The starting design is a 79-residue minibinder that lays two helices against a CAT RNA-binding domain-containing protein from Enterococcus faecium.

Target sequence: MKIDKILNNNVVISKNGFGEEVVCMGRGLAFQKKIGDEISPEAVQKEFVLRDSFAKNQFQQLMADIPAEEM

Starting design: DKFIIKAIKKEIKSLRKQIKILFKMLIKSYQKLSEEEEDDDDDEEKEEEIIIIIILIARTRILVKDLKSLKKILKKLEQ

Structure prediction before any mutation:
Amino acid sequence: MKIDKILNNNVVISKNGFGEEVVCMGRGLAFQKKIGDEISPEAVQKEFVLRDSFAKNQFQQLMADIPAEEM
Amino acid sequence: DKFIIKAIKKEIKSLRKQIKILFKMLIKSYQKLSEEEEDDDDDEEKEEEIIIIIILIARTRILVKDLKSLKKILKKLEQ
Repeated sequence: MKIDKILNNNVVISKNGFGEEVVCMGRGLAFQKKIGDEISPEAVQKEFVLRDSFAKNQFQQLMADIPAEEM
Repeated sequence: DKFIIKAIKKEIKSLRKQIKILFKMLIKSYQKLSEEEEDDDDDEEKEEEIIIIIILIARTRILVKDLKSLKKILKKLEQ
């Protein structure tokens, strides 16, 4: 899976095998990573698909603001 | 002032507890929605879950903003 967007150190946006945007969560998942880098499926602790564009935008803003220790 | 610092620390602790609860509920709601969309279930149930997610995000964002504001004030007072 390739990183499409980094929301914070623990959360990235990628795409699944169907081309759908997937939120991938894991402790330190984005550490020393850049957009376009591969992530190991084993590093992903939780994942879910975001389809509603308003909710997706609001979630991304929350991820940008929430301190890592509160996750 | 010692009293003010103590009150701010107490409120920060309360906000952190609430944020953790809301965030766990948010992730659970998203995981539920992701599973239901795969099964192509009742559209009304999916819409209700989307509304719940939006409310949880909005509430969590408010608390995170308040937490950051209080941490900034506390840092200034404890310098």

The binder's first helix sets F23, L26, I27 and Y30 against a hydrophobic patch that includes target M25, F48, F59 and I66. Its second helix follows the target from D52 to E70. Every structure and binding verdict here comes from prediction, not measurement. Each step mutates the parent sequence, meaning the best design so far.

## Step 1: F23S/Y30M

Binder F23 nestles among target M25, M63, I66 and M71, while Y30 touches target F48, L50 and F59 and hydrogen-bonds to the A55 backbone. How does F23S/Y30M look for binding?

Poor; predicted binding deteriorates. S23 only grazes its pocket, M30 meets target K56 and F59, and the binder shifts. Losing two rings probably loosens the hydrophobic fit.

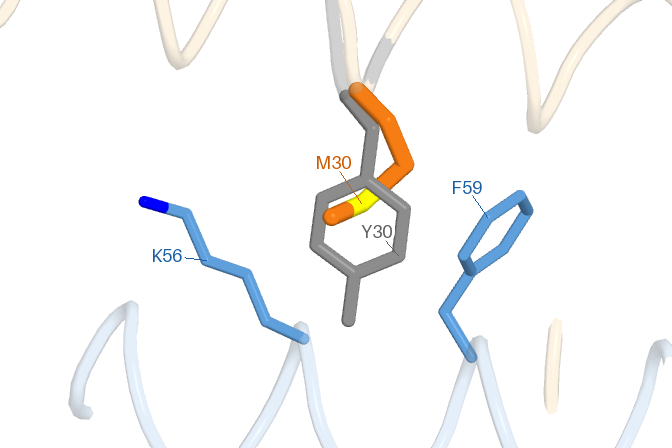
Y30M with target K56 and F59 in blue, the old side chain gray and the new orange, and the old binder overlaid on the new pose. Dashes in these pictures mark polar contacts in a single prediction; some don't hold up in repeat predictions, and the text doesn't count them.

## Step 2: I50M/I54L

On the second helix, I50 touches target D52, and I54 touches target F54 and A55. Does binding go down after I50M/I54L?

No, it is predicted to rise, and this variant becomes the parent sequence. Both positions keep their partners, so the contacts leave the gain unexplained, though the new shapes may fit better.

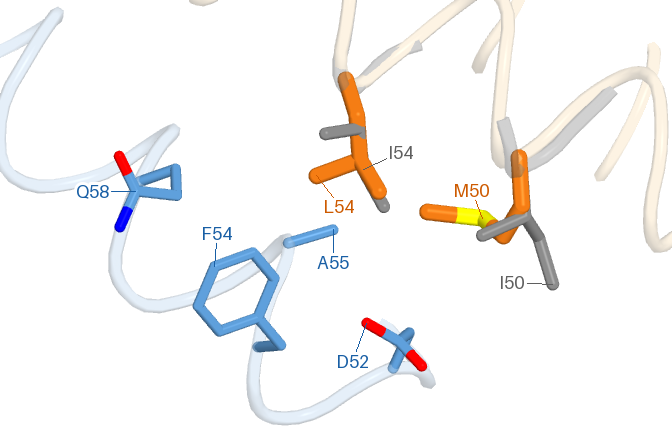
I50M/I54L with target D52, F54, A55 and Q58.

## Step 3: A58G/R61Q/K71Y

Binder A58 has no steady partner, R61 hydrogen-bonds to target Q58 and Q61, and K71 forms a salt bridge with target E69. What does A58G/R61Q/K71Y do to binding strength?

Predicted strength falls sharply. The glutamine bonds to the target's Q58 backbone but misses target Q61, and Y71 finds no partner. This step alone cannot apportion blame.

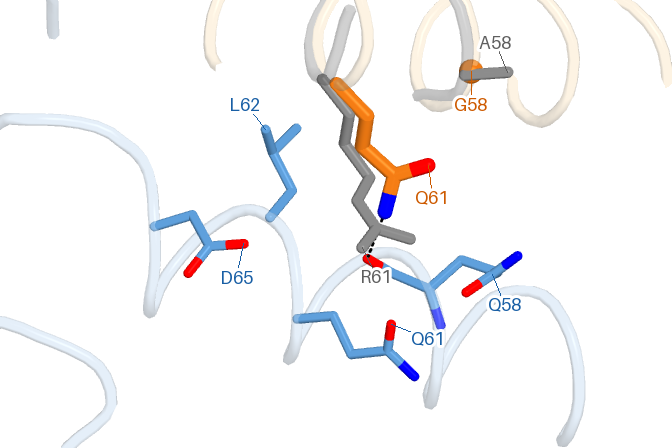
R61Q and A58G with target Q58, Q61, L62 and D65.

## Step 4: L33F/E37I/K71Y

Binder L33 grazes target R51, while E37 and K71 form salt bridges with target R51 and E69 respectively. Does L33F/E37I/K71Y retain, exceed or fall short of the parent sequence's binding?

It falls far short in the prediction. Both bridges vanish, and neither F33 nor I37 holds the target. Leaving target R51 unpaired plausibly contributes.

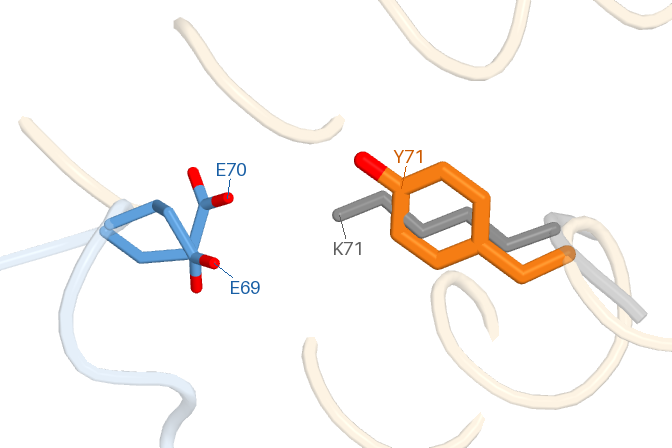
K71Y with target E69 and E70.

## Step 5: A58G/K71Y

Binder A58 makes no lasting contact, and K71 pairs with target E69. How does A58G/K71Y look?

Unremarkable, with predicted binding about level, so the parent sequence stays. Neither new residue engages the target, suggesting that the bridge is dispensable. Step 3 differs only by R61Q, which therefore accounts for the large loss in that background.

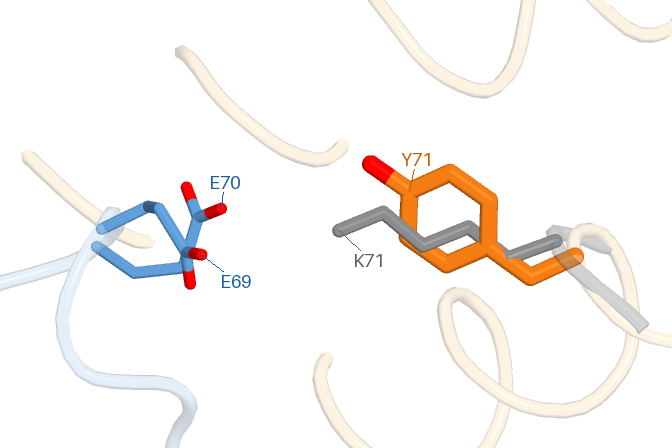
K71Y beside target E69 and E70.

## Step 6: E47K/R61Q

Binder E47 has no stable partner, whereas R61 lies against target Q58, Q61 and L62. Does E47K/R61Q weaken binding?

Yes, computed binding drops steeply. K47 gains a salt bridge to target E21 and the glutamine reaches target K46, but the binder shifts and its I27 leaves target M25 and F48. The new polar contacts apparently cannot repay the lost arginine and packing.

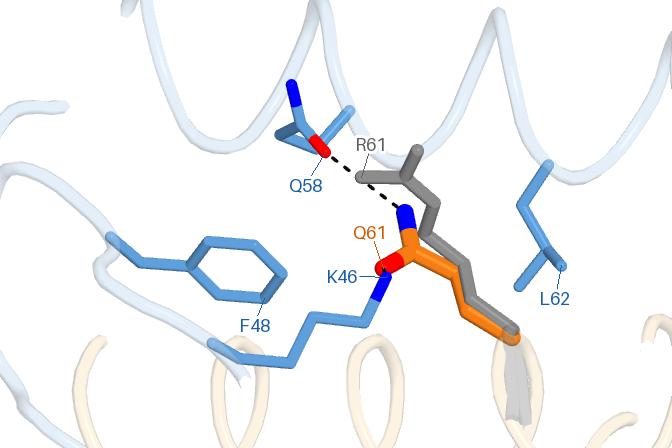
R61Q with target K46, F48, Q58 and L62, the old binder overlaid on the new pose.

## Step 7: L33F/L67F

Binder L33 brushes target R51, and L67 rests on target E70. What is the impact of L33F/L67F?

Modelled binding strength decreases greatly. F33 finds no steady contact, F67 moves to target P67, and binder K71 loses its bridge. Since that bridge seems dispensable, poorly accommodated bulk is the likelier cause.

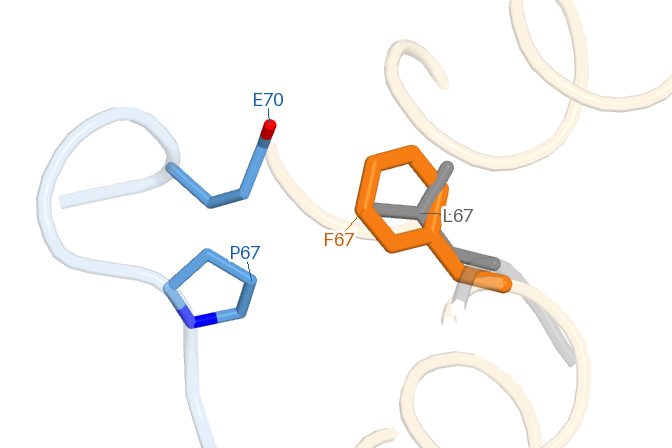
L67F with target P67 and E70.

## Step 8: M50F/R61I

Binder M50 touches target D52, and R61 hydrogen-bonds to target Q58 and Q61. Does M50F/R61I match, beat or trail the parent sequence?

It trails far behind in predicted binding. No reliable pose emerges, so contacts cannot explain why, although an isoleucine side chain cannot supply arginine's hydrogen bonds.

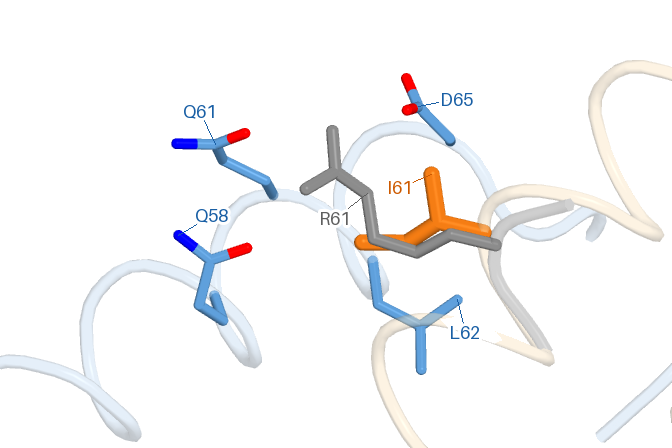
R61I overlaid on the earlier pose, with target Q58, Q61, L62 and D65.

## Step 9: F23L/R61Q

Binder F23 contacts target I66 and three methionines, while R61 bonds to two target glutamines. What are the prospects for F23L/R61Q?

Poor; predicted binding declines. L23 keeps only target I66, and the new glutamine just skims target L62. Leucine is hydrophobic but seems too small to span the pocket, and R61Q is already suspect.

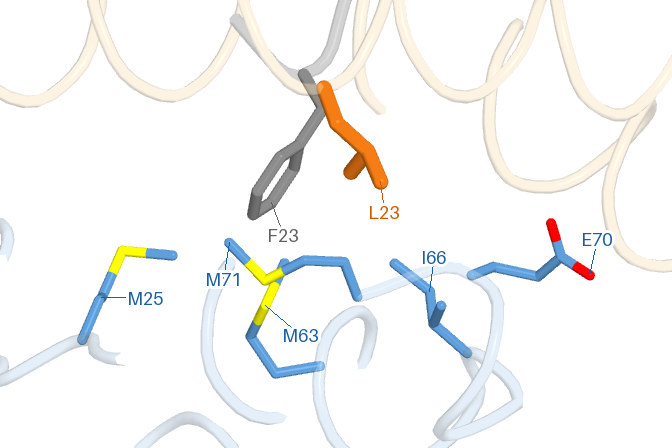
F23L with target M25, M63, I66, E70 and M71.

## Step 10: K20R/E47K/L67F

Binder K20 hydrogen-bonds to the target's E69 backbone, E47 lacks a partner, and L67 leans on target E70. Does binding fall after K20R/E47K/L67F?

Yes, the predicted fall is large. R20 forms a salt bridge with target E70, K47 stays unengaged, and F67 again moves to target P67. L67F, shared with step 7, is a plausible but unisolated cause.

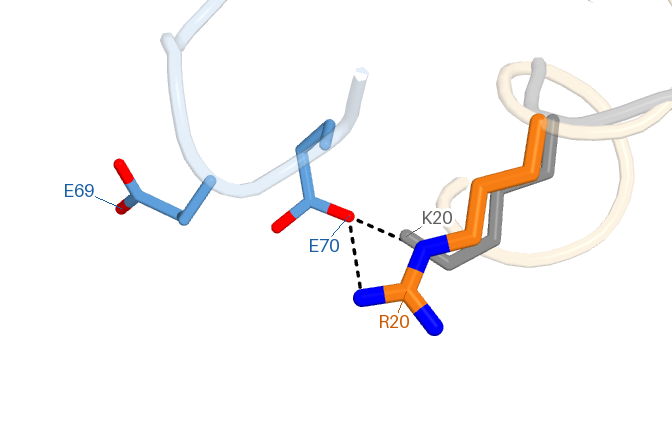
K20R with target E69 and E70.

## Step 11: I27A/I57Y/R61T

Binder I27 touches target M25 and F48, I57 touches target Q58, F59 and L62, and R61 bonds to target Q58 and Q61. How does I27A/I57Y/R61T affect binding strength?

Computed strength plummets, and the binder cannot be placed with confidence. Lost packing, crowding and the shorter reach of threonine could all contribute.

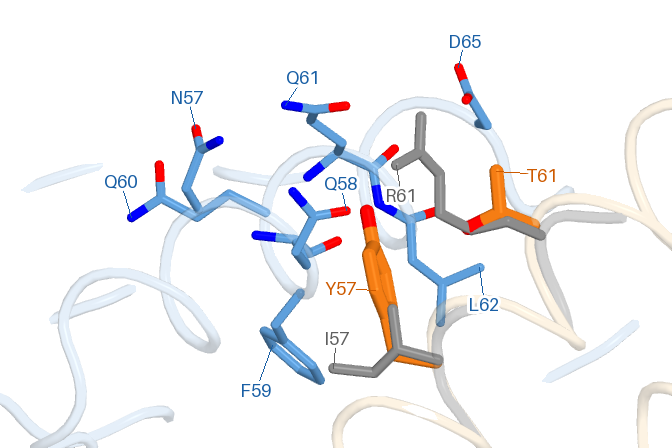
I57Y and R61T overlaid on the earlier pose, with target N57 through L62 and D65.

## Step 12: R16K/F23R

Binder R16 forms a salt bridge with target E70, and F23 occupies the methionine-rich pocket. Does R16K/F23R retain, exceed or fall short of the parent sequence's binding?

It is predicted to fall far short, with no dependable pose. R16K conserves charge, so putting charged arginine at a greasy pocket is the likelier problem.

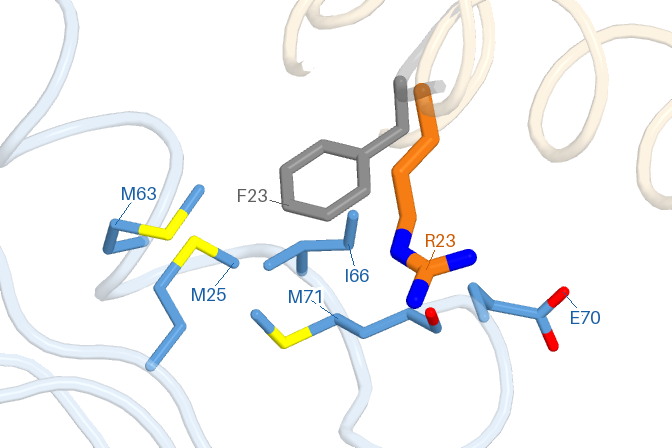
F23R overlaid on the earlier pose, with target M25, M63, I66, E70 and M71.

## Step 13: K20R/T60V/K71Y

Binder K20 and K71 both engage target E69, and T60 rests on target L62. How does K20R/T60V/K71Y look for binding?

Promising: predicted binding improves, and all three mutations join the parent sequence. R20 and Y71 merely brush target E70, V60 stays on target L62, and binder Y30 gains packing and a backbone hydrogen bond at target A55. Valine may suit a leucine neighbour better than polar threonine does, but its effect is not isolated.

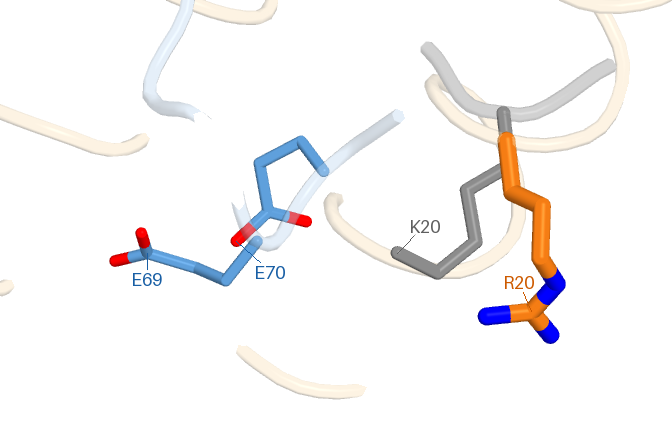
K20R beside target E69 and E70.

## Step 14: Q31H/E37D/I57F

Binder Q31 now touches target F48 and bonds to the target's E47 backbone, E37 lies against target R51, and I57 meets target Q58. Does Q31H/E37D/I57F lower binding?

Yes, predicted binding drops severely, leaving no trustworthy pose. As in step 11, a ring at binder position 57 may crowd the target helix.

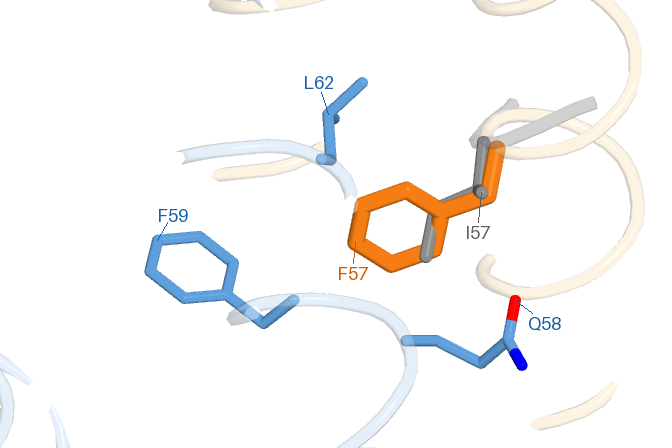
I57F overlaid on the earlier pose, with target Q58, F59 and L62.

## Step 15: R16H/S34N/Y71I

Binder R16 pairs with target E70, which Y71 grazes, and S34 hydrogen-bonds to target V49 and R51. What is the impact of R16H/S34N/Y71I?

Expected binding strength decreases greatly. N34 keeps both partners, I71 has none, and H16 offers target E70 a hydrogen bond in place of a salt bridge. Histidine is mostly neutral, so lost charge attraction may matter.

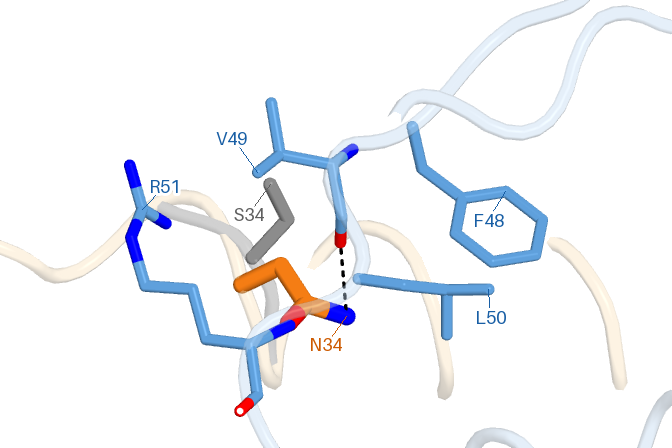
S34N with target F48, V49, L50 and R51.

## Step 16: F23L/E37D/L54F

Binder F23 spans its pocket, E37 touches target R51, and L54 meets target F54 and Q58. Does F23L/E37D/L54F match, beat or trail the parent sequence?

It trails in predicted binding. L23 again keeps only target I66, and the other two positions lose steady contact. Leucine and aspartate probably lack reach, while the new ring may fit poorly.

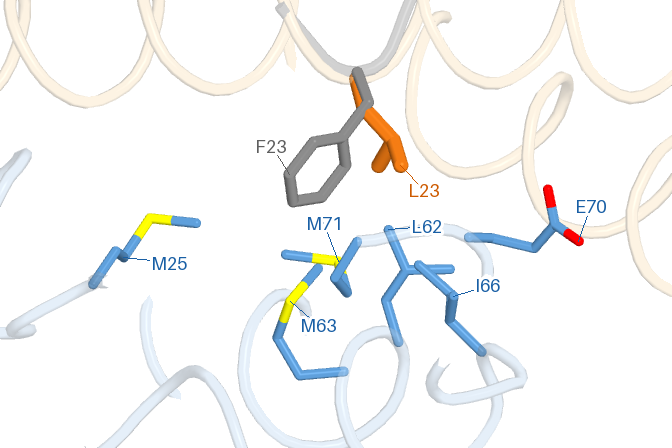
F23L with target M25, L62, M63, I66, E70 and M71.

## What the predictions favor

The best design carries I50M/I54L and K20R/T60V/K71Y, and is predicted to bind far better than the start.

Final design: DKFIIKAIKKEIKSLRKQIRILFKMLIKSYQKLSEEEEDDDDDEEKEEEMIIILILIARVRILVKDLKSLYKILKKLEQ

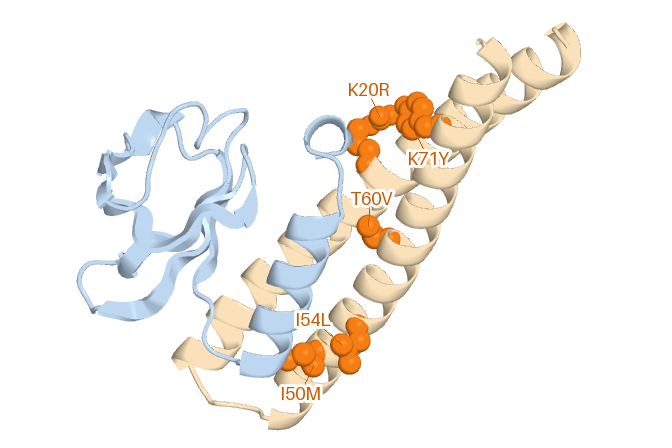
The final complex, with the target pale blue, the binder pale orange and side chains changed from the start as orange spheres.

Because mutations come in groups, most preferences are inferences. On the binder's first helix, the predictions favor aromatic F23 in the methionine-rich pocket, with I27 and Y30 covering the neighbouring hydrophobic patch. Polar Q31 and S34 bond to the target backbone, while long, charged R16 and E37 reach target E70 and R51.

On the second helix, they favor non-aromatic hydrophobic side chains at 50, 54, 57, 60 and 67. The best-supported single preference is arginine over glutamine at binder position 61, which ends up forming a salt bridge with target D65. The bridge from binder position 71 appears optional.

The predictions argue against shrinking or charging binder F23, replacing R61, shortening E37, or adding aromatic rings at binder positions 33, 50, 54, 57 and 67.